A surface that mixes acidic and basic side chains with aromatic and aliphatic ones poses a double problem: a binder must cover the greasy patches without stranding the charges beside them. Such was the site on structural protein P5 from Porphyromonas, possibly represented here by a single domain.

Target sequence: MMTPLGLRRNNPGNLRYSPRNQWRGSTYRSGAFEQFSTMAYGYRALLITLRTYMQKYRLTTVGDLVTRWAPPEDHNDTEAYVCFVERKTGFHRWQELRCDKPTLIALASAISHQENGVPAVLSEVEEGWKLI

Starting minibinder, 94 residues: MKNLSEDQKERLIRALGNVEQYLKDQIKEQGKISKKDKKKFEKIFDYLKEIKSKNNAEEILKIVEKIIKLFKELGFSEEDASILRAHLKSIINE

Predicted complex (target, then binder):
């Protein structure tokens, strides 16, 4: 039985490495994707990324956030991803979202589930939140 | 009444792009679309493009209402139409 690569890297959002990001808990060595020492650090990075998208880039709906996360230009099935996040969160794709804890945890959980093919463990997501 | 800021315009264009992509996917999902409905979709796409060339909030809101009307005529739910209207208006009125 194989654990998904993102979870083996403690990187539930499959965040790509960038030298401009100095993520707390990063153990990155090589390749396209970040790696973290714990799942809590991985969820922290995912939650902060989502918060930055909402606050700095004003991506305030599921549609906007998922399109940025998995753009169709990168050959993603963005529509399927949006539908998945709508189903898992109960947020409509055009609903204006508040940038608050319950919303960010719901979004991170849905994205983690889509990226890794298994449900997020809520306690791990919440441990990531505590590290913000 | 007022012109949109550069930031509002960028956010609006992004939102309109997402609406356009959603509608294209809906067209693909339906497979068989009547000539009448296809023309209504095309009219919505024209309105989305027209908004991109406008800066006046009141003019843009009038076009938004035309889009919402066609959206309902195409059979999208009143709830979905209401949510879309609120989303676009929140950008325009900020």
């Amino acid at each position: 039985m194989m654990t998904p690569l993102g979870l083996r890297r403690n990187n539930p959002g499959n965040l790509r490495y960038s030298p401009r990001n100095q993520w707390r808990g990063s153990t990155y060595r090589s390749g396209a994707f970040e790696q973290f020492s714990t799942m809590a650090y991985g969820y922290r990075a995912l939650l902060i990324t989502l918060r930055t998208y909402m606050q700095k880039y004003r991506l305030t709906t599921v549609g906007d956030l998922v399109t940025r996360w998995a753009p169709p230009e990168d050959h993603n099935d963005t529509e399927a991803y949006v539908c998945f996040v709508e189903r898992k969160t109960g947020f409509h794709r055009w609903q204006e979202l508040r940038c608050d804890k319950p919303t960010l945890i719901a979004l991170a959980s849905a994205i983690s589930h889509q990226e890794n093919g298994v449900p997020a463990v809520l306690s791990e997501v919440e441990e990531g939140w505590k590290l913000i | 009444m007022k012109n949109l800021s550069e930031d509002q315009k960028e956010r609006l264009i992004r939102a309109l792009g997402n609406v356009e992509q959603y509608l294209k996917d809906q067209i693909k999902e339906q497979g068989k679309i009547s000539k009448k409905d296809k023309k209504k979709f095309e009219k919505i796409f024209d309105y989305l493009k027209e908004i991109k060339s406008k800066n006046n909030a009141e003019e843009i809101l009038k076009i938004v209402e035309k889009i919402i009307k066609l959206f309902k005529e195409l059979g999208f739910s009143e709830e979905d139409a209401s949510i879309l209207r609120a989303h676009l208006k929140s950008i325009i009125n900020e």

All structures and binding changes below were predicted by computation, not observed in experiments. The starting design, which had no reliably predicted binding mode, was the first baseline. Each design was compared with the baseline, the best so far, and substitutions always refer to the binder.

## Design 1: Ile83Ser

Ile83, in helix 4, had no assignable contacts when it was replaced by the small, polar serine. The design ranked lower. Its placement was also uncertain, so no contact explained the difference.

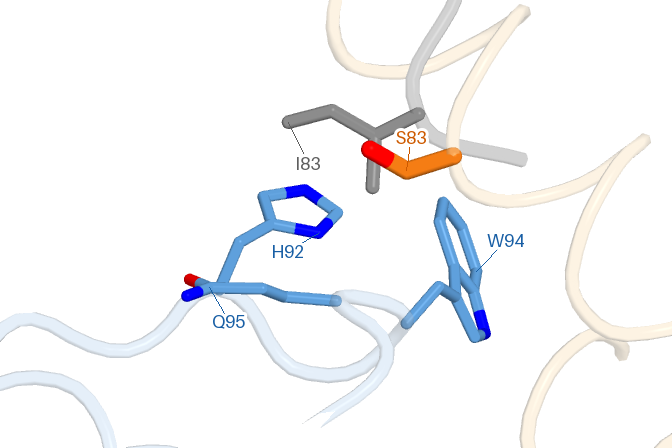
Ile83Ser with target His92, Trp94 and Gln95, showing the old side chain in gray, the new one in orange and target residues in blue. Each close-up shows one of several predicted models, with close polar atoms joined by dashes; the text counts only contacts that most of the models share.

## Design 2: Ser90Asn

Ser90Asn put an amide on helix 4, where the serine had no known partner. The ranking was essentially unchanged, and the binding mode stayed unresolved.

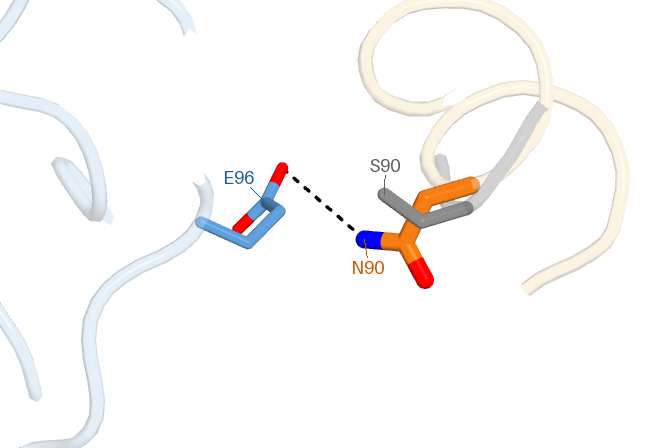
Ser90Asn with target Glu96.

## Design 3: Asn18His, Asp25Lys, Asp80Gln, Leu84Phe

Asn18His and Asp25Lys in helix 1 accompanied Asp80Gln and Leu84Phe in helix 4, all at positions without established contacts. Together they were computed to be neutral, and the binder still lacked a dependable placement.

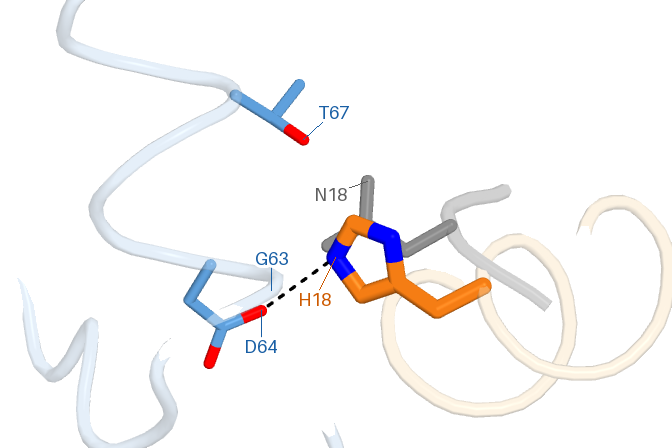
Asn18His with target Gly63, Asp64 and Thr67.

## Design 4: Glu29Lys

Glu29Lys reversed a charge on helix 1, where the glutamate's surroundings were undefined. The design came out ahead in the prediction and became the baseline. A credible complex now emerged, with Lys29 forming a salt bridge to target Glu79. Replacing a possible repulsion with an attraction probably helped the binder settle.

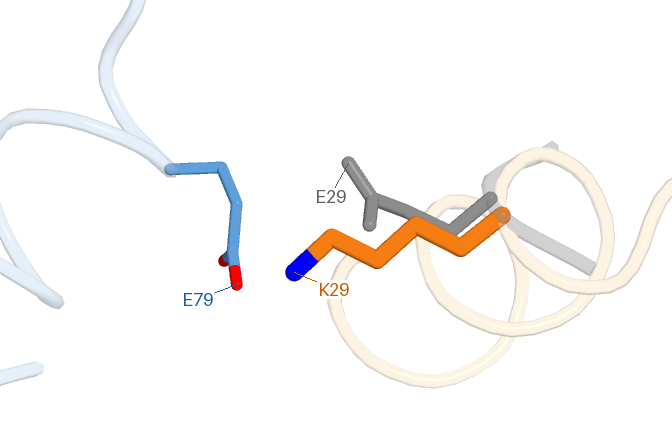
Glu29Lys with target Glu79.

## Design 5: Ile83Tyr

Ile83, now packed against target His92 and Trp94, was changed to tyrosine. This design was predicted to bind much more tightly and took over as the baseline. Tyr83 kept those neighbors and reached target Gln95, while binder Ser90 came to rest against target Glu96. The long, flat ring likely covered this aromatic loop more fully than a branched aliphatic chain could.

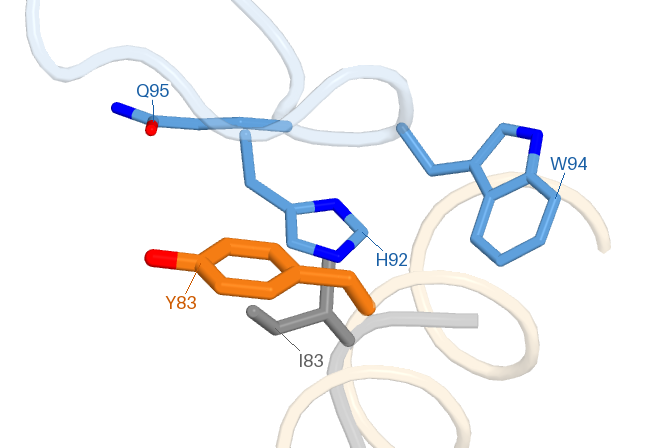
Ile83Tyr with target His92, Trp94 and Gln95.

## Design 6: Glu94Asp

Glu94Asp shortened the binder's last residue, which formed a salt bridge with target Arg58. The predicted effect was negligible, and the baseline stood. Aspartate kept the bridge, suggesting that either length sufficed at a chain end.

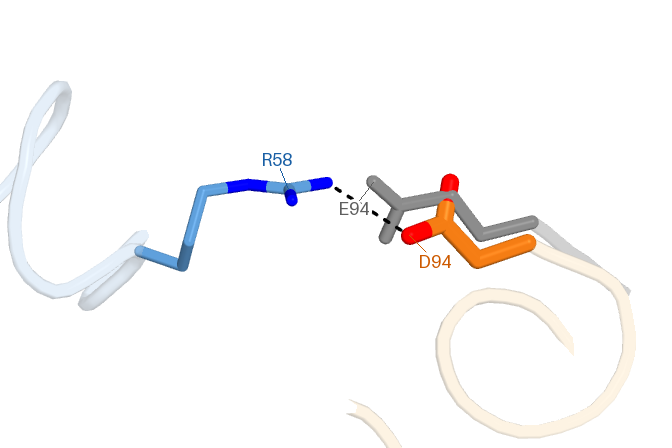
Glu94Asp with target Arg58.

## Design 7: Tyr22Phe

Tyr22Phe removed the hydroxyl from a helix 1 ring lying against target Arg93 and Trp94. The design ranked level with the baseline and was not retained. Phenylalanine made the same contacts, so the hydroxyl apparently added little.

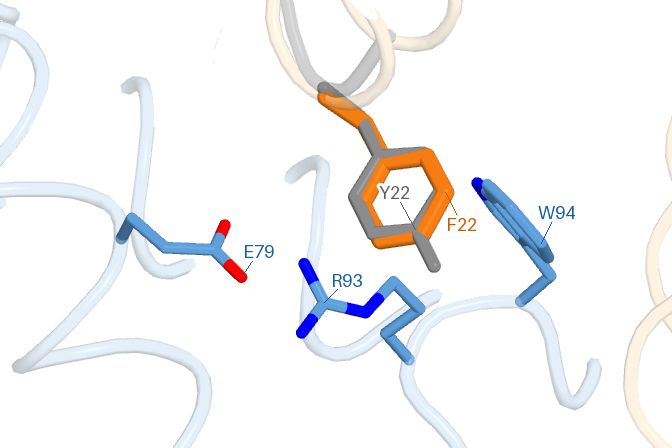
Tyr22Phe with target Glu79, Arg93 and Trp94.

## Design 8: Gln30Asn, Asn56Asp, Asp80Glu, Tyr83Leu

Gln30Asn and Asn56Asp altered residues with no lasting target contact. Asp80Glu lengthened a hydrogen-bond partner of target His92, and Tyr83Leu removed the ring on target His92, Trp94 and Gln95. The combination was computed to be strongly unfavorable, and the binding mode became uncertain again. Losing the ring was a plausible cause, though it was not isolated.

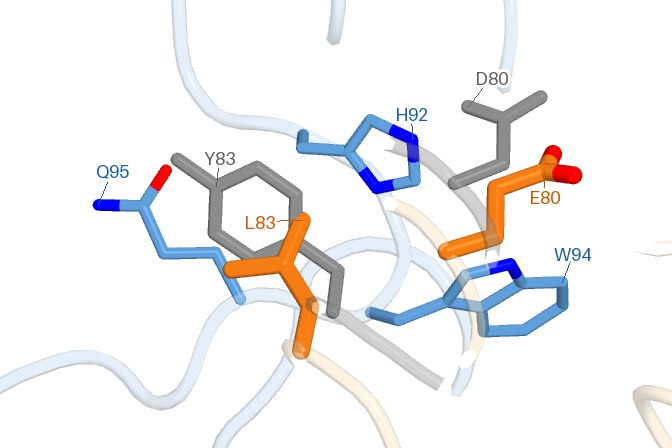
Tyr83Leu and Asp80Glu with target His92, Trp94 and Gln95.

## Design 9: Asp7Gly, Arg14Tyr, Tyr22Trp, Leu84Phe

Asp7Gly removed an acid paired with target Arg58. Arg14Tyr replaced a residue that lay on target Leu59 and hydrogen-bonded to the backbone of Tyr57 and Arg58. Tyr22Trp and Leu84Phe enlarged side chains touching target Trp94.

The design came out behind in the prediction. Gly7 had no persistent partner, while Tyr14 touched target Leu59 and Asp64 and bonded to the latter's backbone. Trp22 and Phe84 kept their predecessors' contacts. Binder His87 gained a hydrogen bond to target Asp64, and Ser90 lost one to target Glu96. Weakened anchoring around target Arg58 may have outweighed the gains.

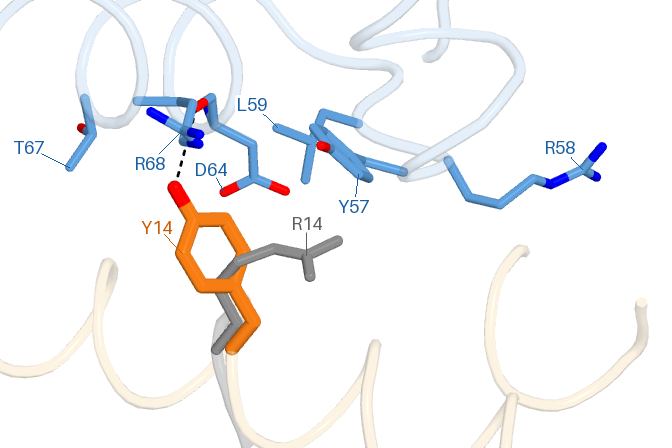
Arg14Tyr with target Tyr57, Arg58, Leu59, Asp64, Thr67 and Arg68.

## Design 10: Arg11Met, Gln26Asp, Asp80Ser, Tyr83Asp

In helix 1, Arg11Met removed a positive charge lying against target Arg58, and Gln26Asp changed a residue that grazed target Glu79. In helix 4, Asp80Ser and Tyr83Asp replaced partners of the target's His92 loop. The design ranked far lower and could not be placed reliably. An acid probably suited the aromatic patch poorly, and Asp26 may have repelled Glu79, but their effects could not be separated.

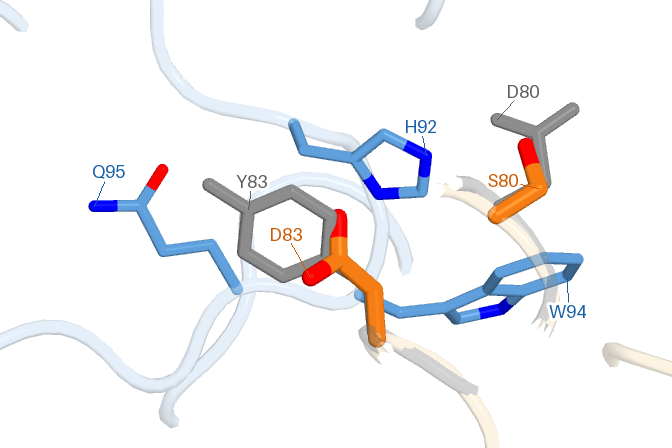
Tyr83Asp and Asp80Ser, with the variant overlaid on the earlier design's pose, beside target His92, Trp94 and Gln95.

## Design 11: Asp7Glu, Tyr22Phe, Asp25Ser, Asp80Ser

Asp7Glu lengthened the acid paired with target Arg58, and Tyr22Phe again trimmed the ring on target Arg93 and Trp94. Asp25Ser removed a negative charge near target Glu79, while Asp80Ser shortened the hydrogen-bond partner of target His92. The predicted effect was positive, and all four were carried forward.

Glu7, Phe22 and Ser80 preserved the earlier interactions, and Ser25 rested against Glu79. Binder Lys29 lost its salt bridge, and Ser90 no longer packed against target Glu96. Relief of repulsion at position 25 was a reasonable explanation, although no design tested it alone.

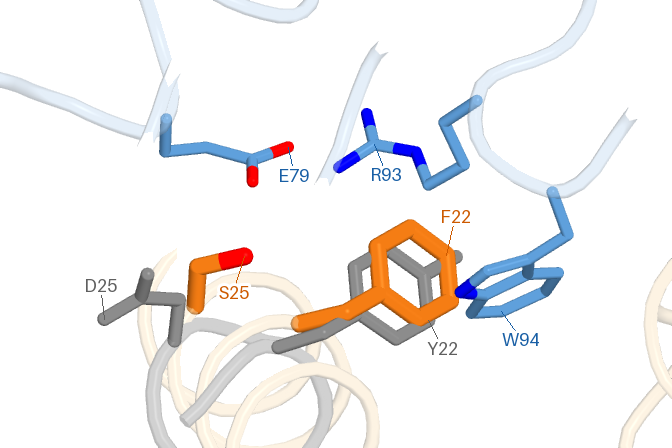
Tyr22Phe and Asp25Ser with target Glu79, Arg93 and Trp94.

## Design 12: Phe71Ile

Phe71Ile replaced a ring that reached from helix 3 to target Trp94. Binding was predicted to be weaker. Ile71 made no sustained target contact, binder His87 came off Trp94, and the bridge from Glu7 to target Arg58 disappeared. Isoleucine was probably too short to complete the enclosure around the tryptophan.

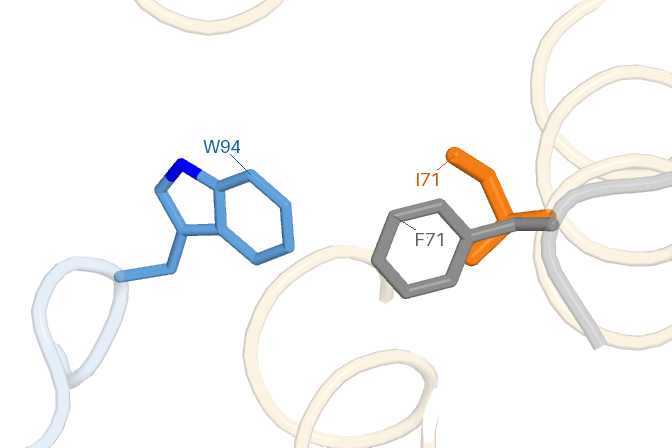
Phe71Ile with target Trp94.

## Design 13: Ser80Asn

Ser80, hydrogen-bonded to target His92, became asparagine. The substitution was computed to be unfavorable. Asn80 kept the bond, and binder Asn18 gained one to target Thr67, so the contacts left the decline unexplained.

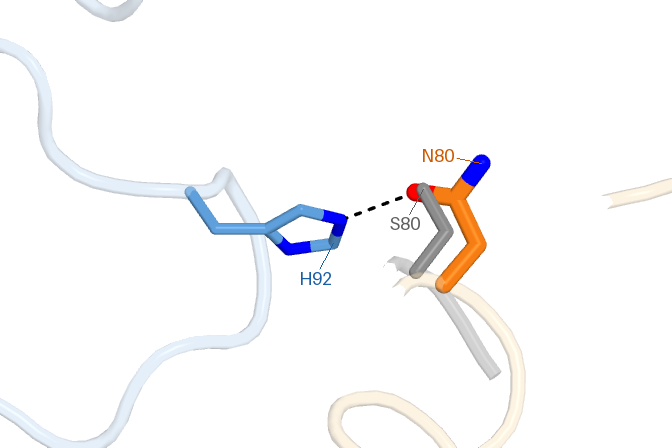
Ser80Asn with target His92.

## Design 14: Tyr83Ser

Tyr83Ser alone removed the ring spanning target His92, Trp94 and Gln95. The predicted effect was strongly negative. Ser83 still touched His92 and Trp94 but missed Gln95, and binder Glu7 lost its bridge to target Arg58. A hydroxyl without the ring apparently covered too little surface, consistent with designs 1 and 5.

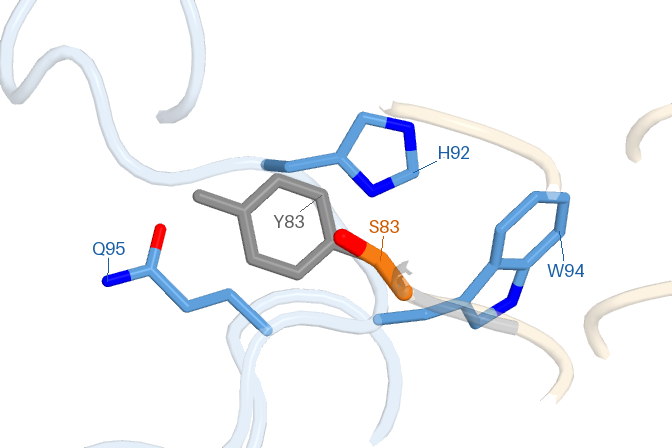
Tyr83Ser with target His92, Trp94 and Gln95.

## Design 15: Arg14Lys

Arg14Lys preserved the charge of a helix 1 residue that, in this baseline, packed against target Leu59. The design came out far behind in the prediction. Lys14 held no consistent contact, and the binder shifted on the target. Arginine's reach and flat guanidinium group likely supplied something that charge alone could not.

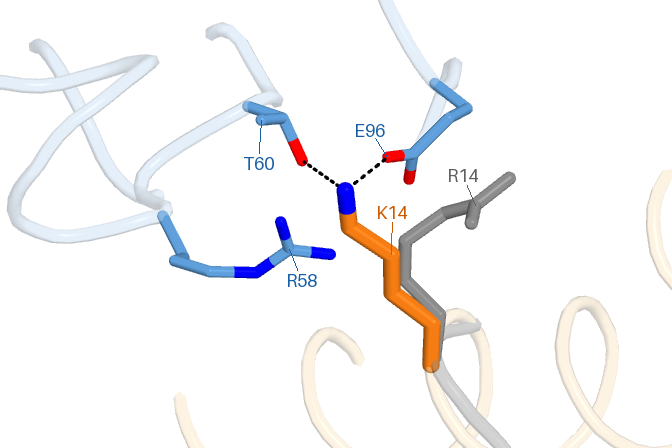
Arg14Lys, with the old binder overlaid on the new pose, beside target Arg58, Thr60 and Glu96.

## Design 16: Glu78Ser, Tyr83Leu, Leu84Ile, His87Tyr

In helix 4, Glu78Ser changed a residue with no regular partner, Tyr83Leu replaced the ring on target His92, Trp94 and Gln95, and Leu84Ile reshaped a neighbor of Trp94. His87Tyr enlarged a residue that touched target Thr61 and Trp94 and hydrogen-bonded to Glu96.

The design was predicted to bind much more weakly. Ser78 remained unengaged and Ile84 stayed on Trp94, but Leu83 reached only His92. Tyr87 kept the packing and bonded to target Asp64 instead. Binder Phe71 left Trp94, while Ser80 and Ser90 lost their hydrogen bonds. The grip on the loop seemed to loosen broadly, with no single substitution demonstrably responsible.

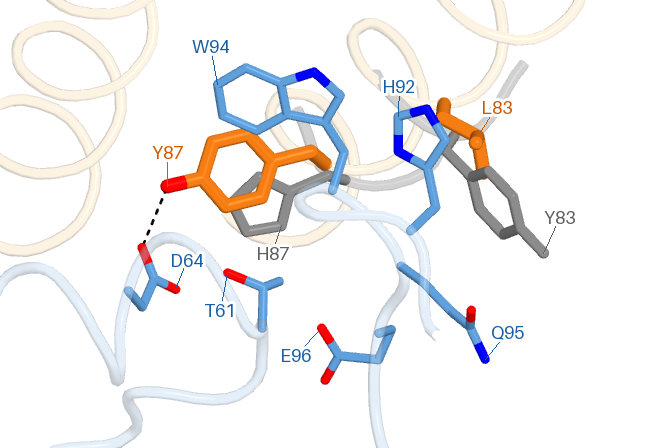
His87Tyr and Tyr83Leu with target Thr61, Asp64, His92, Trp94, Gln95 and Glu96.

## Design 17: Phe22Arg

Phe22Arg introduced a charge where the ring lay against target Arg93 and Trp94. The design ranked lower. Arg22 kept both contacts but brought its positive charge close to Arg93, a likely penalty. Binder Asn18, Gln21 and His87 gained contacts with target Gly63, Thr78 and Asp64, respectively, while Glu7 lost its salt bridge.

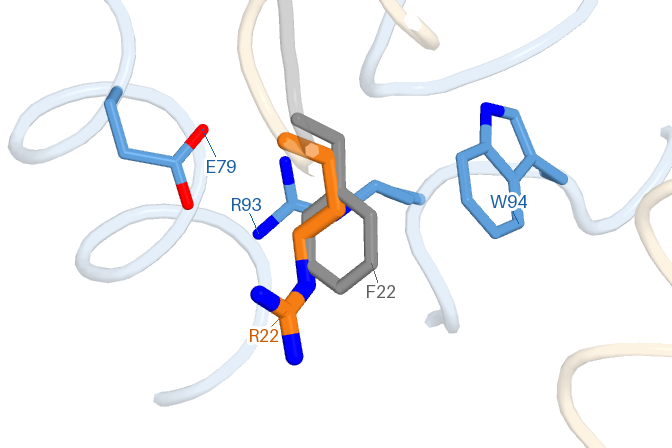
Phe22Arg with target Glu79, Arg93 and Trp94.

## What the predictions favor

Design 11 was the best overall, ranking far above the start with a confidently modeled interface. It carried Asp7Glu, Tyr22Phe, Asp25Ser, Glu29Lys, Asp80Ser and Ile83Tyr.

Final sequence: MKNLSEEQKERLIRALGNVEQFLKSQIKKQGKISKKDKKKFEKIFDYLKEIKSKNNAEEILKIVEKIIKLFKELGFSEESASYLRAHLKSIINE

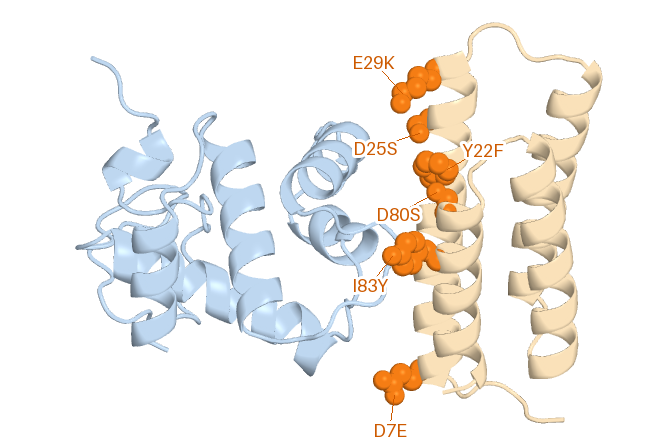
The whole final complex, with the target in pale blue, the binder in pale orange and side chains that differ from the start as orange spheres.

The predictions favored enclosing target Trp94 with binder Val19, Phe22, Phe71, Tyr83, Leu84 and His87. Tyrosine was preferred at 83, phenylalanine at 71, and either of those rings at 22. Around this center, binder Arg14 lay on target Leu59, Glu7 paired with Arg58, and Ser80 bonded to His92. Binder Asn18 bonded to target Asp64, and His87 and Ser90 to Glu96, though their individual value was not established.

The predictions argued against smaller side chains at 71 and 83, lysine at 14, asparagine at 80 and a positive charge at 22. Acids at 25 and 29 also appeared unsuitable, and since the Lys29 bridge did not survive, avoiding repulsion with target Glu79 may have mattered more than pairing with it.